# Recognition of a putative thioredoxin by a minibinder

The target is a putative thioredoxin from Pseudomonadota, possibly one domain of the protein: MKSVLYLIVSVLLLACADQQGAQPPSRLEELRGHWVVINYWAQWCKPCIEEIPELNALDRTYDQVTVLGVNFDGATGQELAQQQQQLGVAFATLEADPSEDLGIPRPVVLPTTLIVSPDGELTQTLVGPQTLESLALATRQTTGGNTE

The starting binder has 94 residues: GEEVYEFDELSDELKELAKEALKEFREEVKEFLKQFNIPPSVKNFMVPGLAVIEDKNGNKFLLKLFAEVEPDPDYPGYYVPVGVGIRRIVKLPQ

The two are predicted to dock like this:
Amino acid sequence: MKSVLYLIVSVLLLACADQQGAQPPSRLEELRGHWVVINYWAQWCKPCIEEIPELNALDRTYDQVTVLGVNFDGATGQELAQQQQQLGVAFATLEADPSEDLGIPRPVVLPTTLIVSPDGELTQTLVGPQTLESLALATRQTTGGNTE
Amino acid sequence: GEEVYEFDELSDELKELAKEALKEFREEVKEFLKQFNIPPSVKNFMVPGLAVIEDKNGNKFLLKLFAEVEPDPDYPGYYVPVGVGIRRIVKLPQ
């Protein structure tokens, strides 16, 4: 008989959908006026785990910045809460993936961090672990040294 | 739910197919990294993947894979997979 290997590398994008419209306000719409930092993470992702303290610090330090997580594996409820506790995640996590609302394909590498302006526009997509300094700069909480 | 397996619970046939899937995934990640525009300052990141394997009886299993990726020490600005693994094995319904 035959044994069959089907390899599917989920690094592809998808069809976009036009989802702007008269839907109920999303969590992102409720945060207009704030910089929103959306961090995709998973418990098996070592560099995600290493950056969590930097994201916690960002969320705590700047009143105009809100950090939101997205669990790449789709964990919700008690499972999500247990992962957050184990990894020390101190910021809220979205249960719905916001990539479609932002007009981009779902991120395909981890960690991926999306920077959303107070006007609701995606201004940066950052791949790999970030620091408090890089995130503060990306959310315009500090200046990058125009004079340097 | 899901009917989850550990690697050691797989038949010898399925273990060999899973090892082949990891080798192919590593090569596909190499190709992905050539096309993915990654800033040179990125230290390391992970690439998830999926594979389906099927034994001779038609039983299918979903492999949830990952690759560990780091900067290529020989070619600044480029990235290479330095490890691959299976994070979950799920038997698919008939």

The site includes target W44, C45, K46 and P47, the neighboring F72 and D73, and nonpolar loop residues V108 to L110. V127 and the target's N-terminal stretch extend it. The binder meets this surface mainly with its first helix and second strand, assisted by a loop and two further strands.

Every effect reported here rests on modelling, with structures and outcomes alike computed rather than measured. Each mutant is made from the current lead, the best design so far, and compared with it.

## A21N, F45M and D55H

The first mutant changes A to N at position 21, F to M at position 45 and D to H at position 55. Binder F45, in the second strand, rests against target V109 and V127. Helical A21 grazes target L5 and L7, and loop residue D55 grazes target K2 and S3.

Predicted binding is reduced, and the starting design remains the lead. No reliable pose emerges. Losing a ring that spans two valines is a plausible cause, but the three edits cannot be separated.

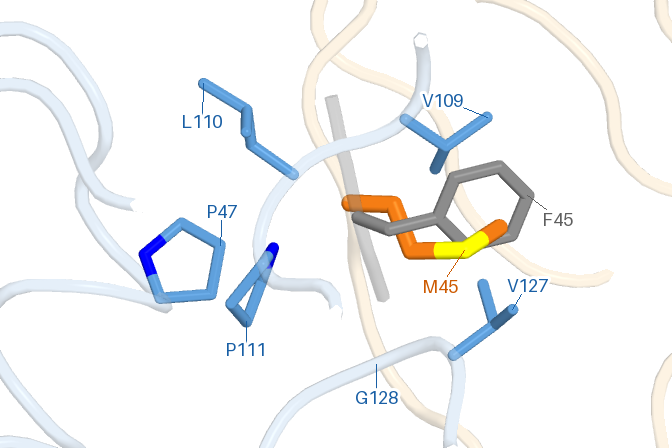
F45M near target V109 and V127, with the old side chain gray, the new one orange and target residues blue. Throughout, dashed lines are the polar contacts of just the one model drawn; a bond that most other predictions lack is treated as absent in the text.

## V42T

The edit is V to T at position 42, where the binder's loop valine lies against target V127.

Predicted binding is improved, and this mutant becomes the current lead. Threonine, similar in shape but bearing a hydroxyl, keeps the contact, and binder P39 now reaches V127 too. Binder E13 and L17 lose their packing with target S3, as does E28 with target V9. The gain may come from a subtle reseating of the loop.

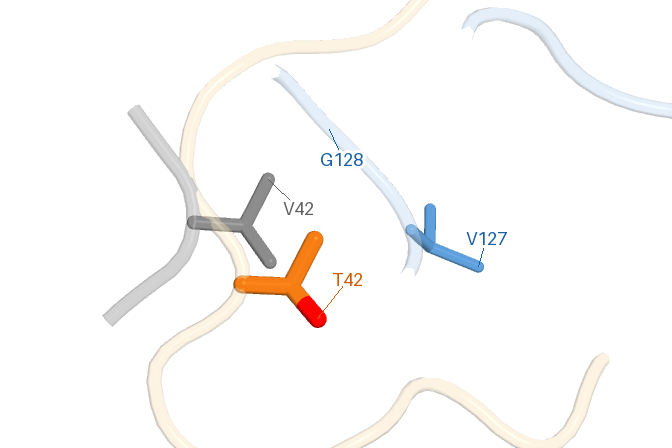
V42T beside target V127 and G128.

## E20D, F32H and P39L

This mutant combines E to D at position 20, F to H at position 32 and P to L at position 39. In the binder's first helix, E20 has no lasting contact, while F32 lies on target V108 and V109. Loop residue P39 touches target V127.

The combination is computed to be strongly unfavorable and is dropped. The binder has no dependable placement. Histidine may be too polar for the valines, and losing proline could loosen the loop, though neither edit is tested alone.

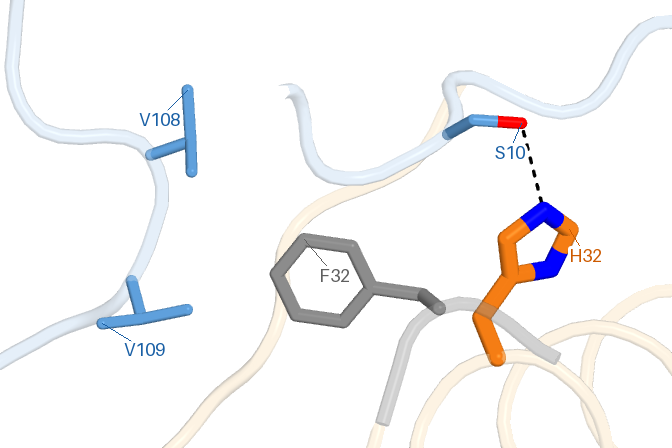
F32H near target S10, V108 and V109.

## R87K

The edit is R to K at position 87, in the binder's fourth strand. The arginine lies against target W44 and forms a salt bridge with target D73.

Predicted binding is greatly reduced, so arginine stays. Lysine nevertheless keeps both interactions, and binder L17 and V52 gain packing with target S3 and Y6, respectively. The contacts do not explain the loss. Possibly a broad, flat group suits the tryptophan better than lysine's slender chain.

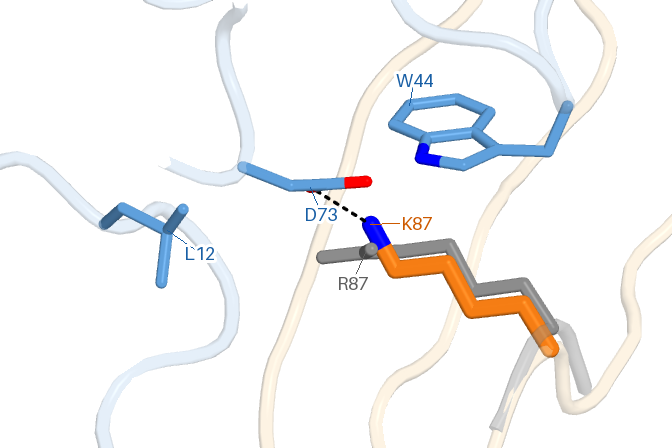
R87K with target L12, W44 and D73.

## E16D, E24Q and T42V

The edits are E to D at position 16, E to Q at position 24 and T to V at position 42. Neither helical glutamate has a steady partner on the target, while binder T42 touches target V127.

Together they are expected to hurt, and the lead is retained. Binder D16 makes no contact and Q24 only brushes target L5. V42 still meets V127, but binder P39 no longer does. This mirrors the earlier threonine result and suggests that the reversal contributes.

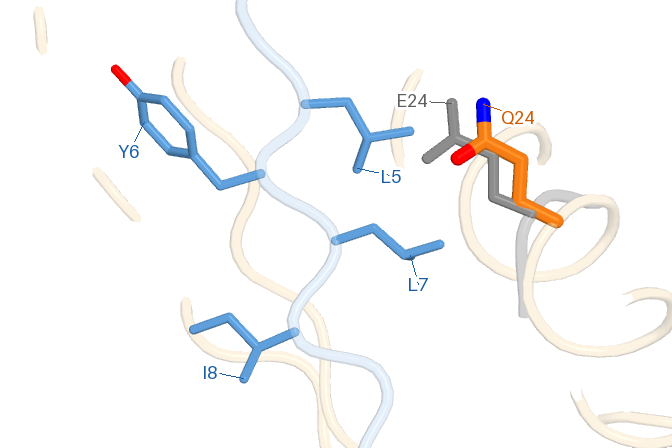
E24Q alongside target L5 through I8.

## F32M and E54V

Here F to M at position 32 accompanies E to V at position 54. Binder F32 covers target V108 and V109, whereas E54, in the second strand, scarcely reaches target S3.

Predicted binding falls sharply, and both edits are discarded. M32 makes only glancing contact with V109, and V54 has no steady partner. The pose shifts, and binder P39 leaves target V127. Flexible methionine probably replaces the ring poorly, although position 54 may share responsibility.

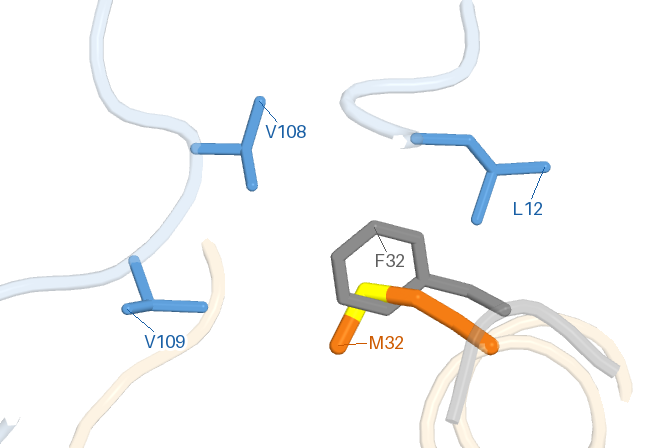
F32M near target L12, V108 and V109.

## M46A

The edit is M to A at position 46, in the binder's second strand. The methionine nestles against target W44, C45 and P47, and its backbone hydrogen-bonds to that of target L110.

The substitution is computed to be unfavorable, so methionine is kept. Alanine preserves the backbone bond and the C45 contact but reaches neither W44 nor P47. Binder F45 also loses target V127. A new salt bridge between binder R88 and target E79 apparently cannot compensate for the lost nonpolar packing.

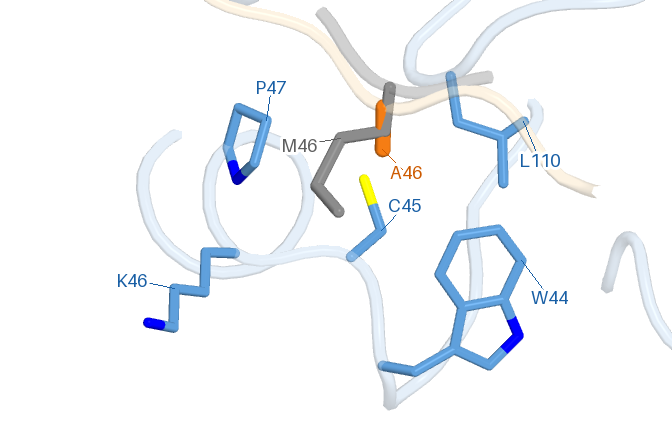
M46A with target W44 through P47 and L110.

## F45M, M46Y and E54S

This mutant changes F to M at position 45, M to Y at position 46 and E to S at position 54, all in the binder's second strand. F45 contacts target V109 and V127, M46 contacts target W44, C45, P47 and L110, and E54 grazes target S3.

The set is expected to hurt severely and is not carried forward. No trustworthy pose is found. Tyrosine may be too bulky and rigid for methionine's niche, but F45M, shared with the first mutant, is also suspect.

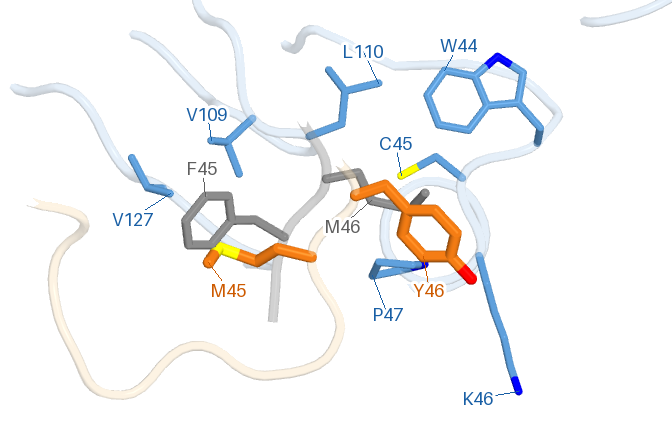
M46Y and F45M with target W44 through P47, V109, L110 and V127.

## D8E, T42V and R87Y

The edits are D to E at position 8, T to V at position 42 and R to Y at position 87. Binder loop residue D8 has no steady contact, T42 touches target V127, and R87 engages target W44 and D73.

Predicted binding is improved, and all three edits pass into the current lead. Y87 packs against both W44 and D73 and hydrogen-bonds to the aspartate. The pose shifts, with V42 still on V127, binder P39 released from it and E8 out of contact.

Tyrosine is the likeliest contributor, though it is not isolated. Like arginine, it offers a flat surface and a hydrogen-bond donor, suggesting that shape matters more here than positive charge.

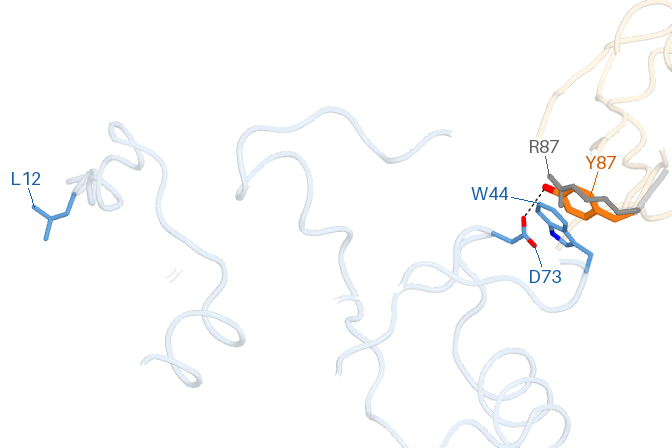
R87Y with target L12, W44 and D73.

## N44T, E68Q and Y87D

This mutant carries N to T at position 44, E to Q at position 68 and Y to D at position 87. Binder N44, in the second strand, touches target P47. E68, in the third, forms a salt bridge with target K46, and Y87 contacts target W44 and D73.

Predicted binding is reduced, leaving the lead as it is. In a shifted pose, T44 touches P47 and target P129, but Q68 has no lasting partner. D87 still meets W44 while bringing negative charge close to D73. Repulsion and the missing salt bridge may both contribute.

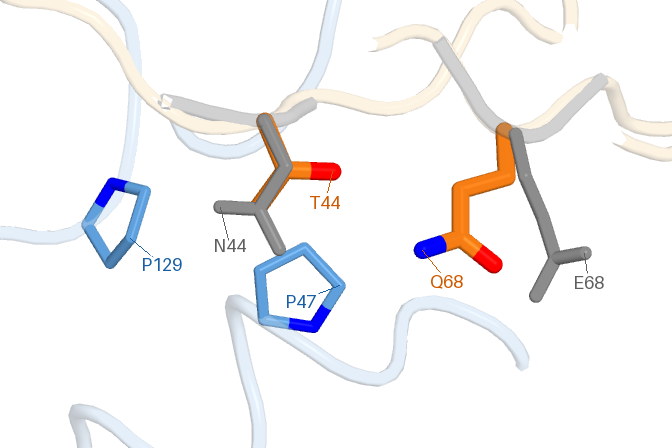
N44T and E68Q with target P47 and P129, the old binder overlaid on the new pose.

## F32L and E68K

The edits are F to L at position 32 and E to K at position 68. Binder F32 sits on target V108 and V109, and E68 pairs with target K46.

The pair is computed to be highly unfavorable and is set aside. L32 contacts target V9 instead, K68 finds no steady partner, and binder V42 loses target V127. Leucine may not cover the valine patch, and lysine cannot form a salt bridge with K46, so either edit could be responsible.

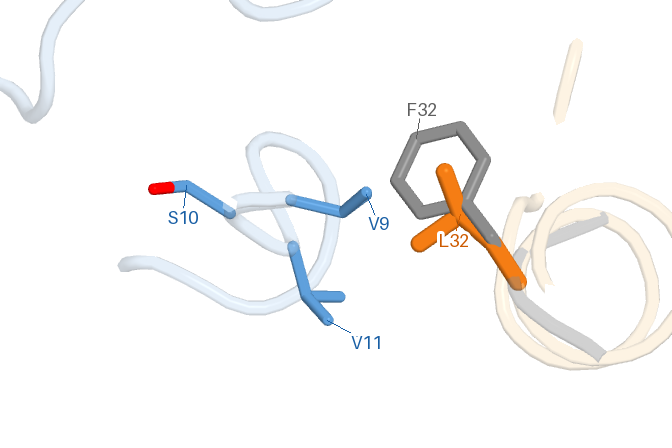
F32L near target V9, S10 and V11, the old binder overlaid on the new pose.

## N44D, M46N and Y75E

This mutant changes N to D at position 44, M to N at position 46 and Y to E at position 75. Binder N44 touches target P47, M46 engages target W44, C45, P47 and L110, and loop residue Y75 has no stable contact.

Predicted binding is much reduced, and none of these edits is kept. The pose moves, yet D44 and N46 retain their predecessors' partners and E75 remains out of contact. Contacts alone thus give no explanation. Burying polar groups against a largely nonpolar surface may cost more in lost hydration than it returns.

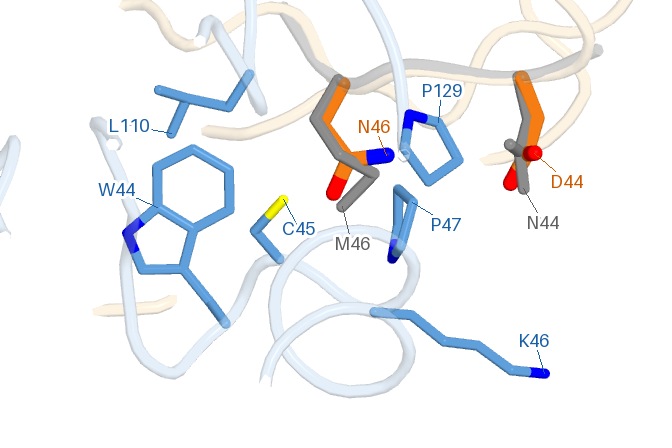
M46N and N44D with target W44 through P47, L110 and P129, the old binder overlaid on the new pose.

## F32I

The sole edit is F to I at position 32, where the binder's ring rests on target V108 and V109.

It is expected to hurt greatly, and phenylalanine stays. Isoleucine makes no steady contact, and the pose shifts. This mutant isolates position 32 and agrees with the combinations containing histidine, methionine or leucine there. The patch seems to need the reach and breadth of a nonpolar ring.

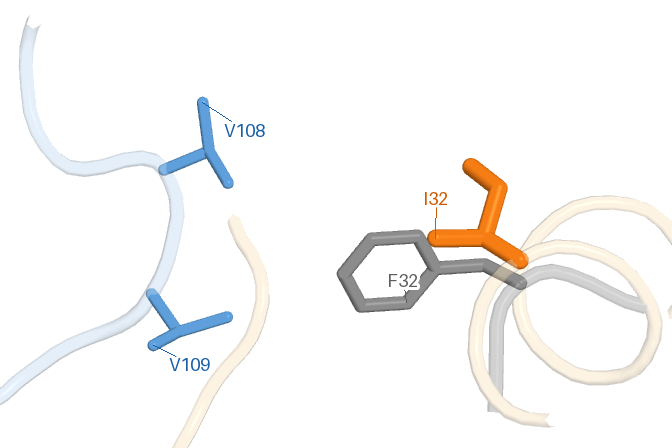
F32I near target V108 and V109.

## G58P and P71K

The edits are G to P at position 58, in a binder loop, and P to K at position 71, in its third strand. Neither original residue has a steady target contact.

The pair is computed to be favorable, and the mutant becomes the current lead. The pose shifts, but neither new residue engages the target, so direct contacts do not account for the gain. Moving a backbone-restricting proline may alter how the binder presents its interface. Neither edit can be credited alone.

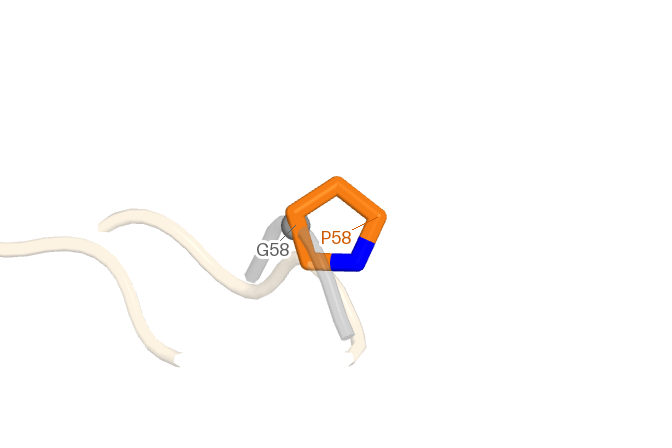
G58P with the old binder overlaid on the new pose and no target residue near enough to draw.

## L17Y

The edit is L to Y at position 17, where the binder's helical leucine just brushes target V4.

Predicted binding is essentially unchanged, and the lead keeps leucine. Tyrosine finds no lasting partner, and a salt bridge appearing between binder R88 and target E79 brings no evident benefit. This position is probably too peripheral for a larger ring to matter.

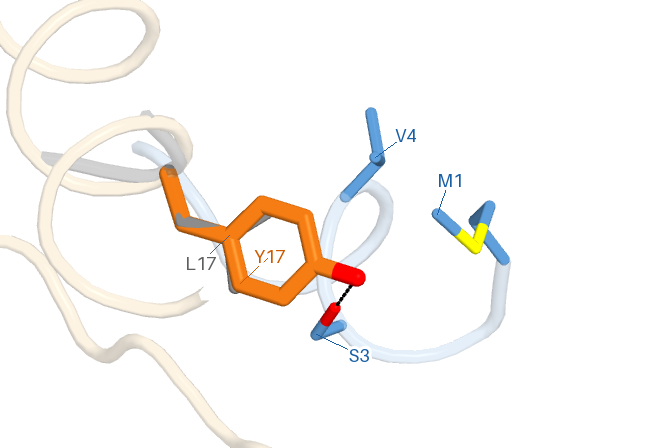
L17Y near target M1, S3 and V4.

## E24D

The edit is E to D at position 24, a helical binder residue without steady target contact.

The computed effect is about neutral, and glutamate is retained. Aspartate also lacks a partner, although the pose shifts. Shortening an unengaged side chain while keeping its charge appears to matter little.

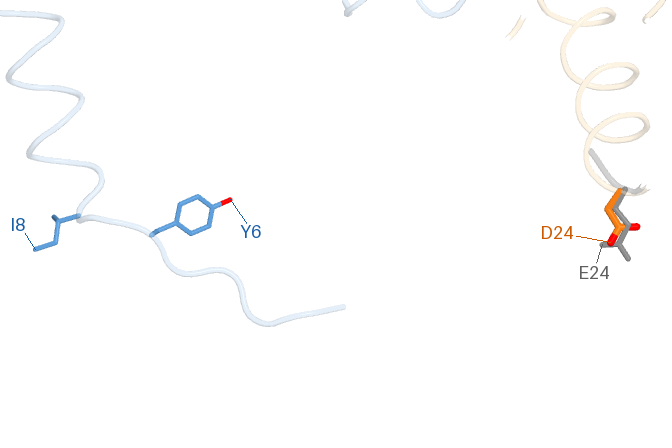
E24D near target Y6 and I8.

## The final design and the target's preferences

The best design overall is the lead obtained with G58P and P71K: GEEVYEFEELSDELKELAKEALKEFREEVKEFLKQFNIPPSVKNFMVPGLAVIEDKNPNKFLLKLFAEVEKDPDYPGYYVPVGVGIYRIVKLPQ

It also carries D8E and R87Y, with position 42 back to valine. Its predicted binding is greatly improved over the start, and its interface is modelled with confidence.

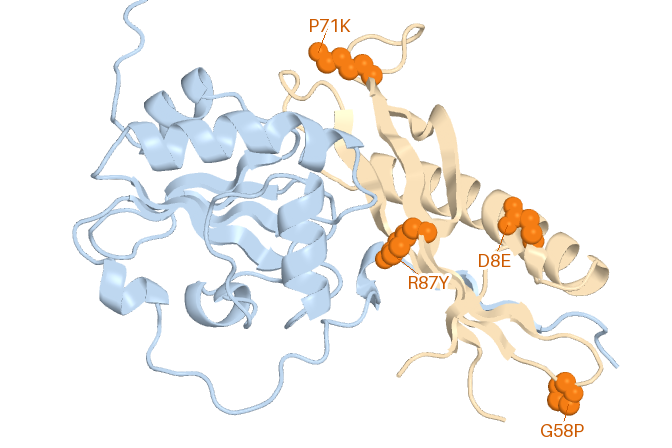
The final complex, with the target pale blue, the binder pale orange and side chains that differ from the start as orange spheres.

The predictions favor broad nonpolar cover for the target's valines. Binder F32 spans V11, V108 and V109, while F45 bridges V109 and V127, although F45 is only tested alongside other edits. Binder F36 adds contact with V109, and position 42 accommodates valine or threonine against V127.

Around target W44, they favor methionine at binder position 46, which fills the space by C45 and P47 while its backbone bonds to L110. Binder P48 and F66 also pack against W44. Position 87 appears to want a flat side chain that can hydrogen-bond to target D73, with tyrosine present in the best design. The salt bridge from binder E68 to target K46 is less certain, since it is absent from the final interface.

The predictions argue against replacing F32, shrinking M46 or placing lysine at position 87. With less certainty, they also disfavor polar or bulky replacements for M46 and negative charge beside target D73.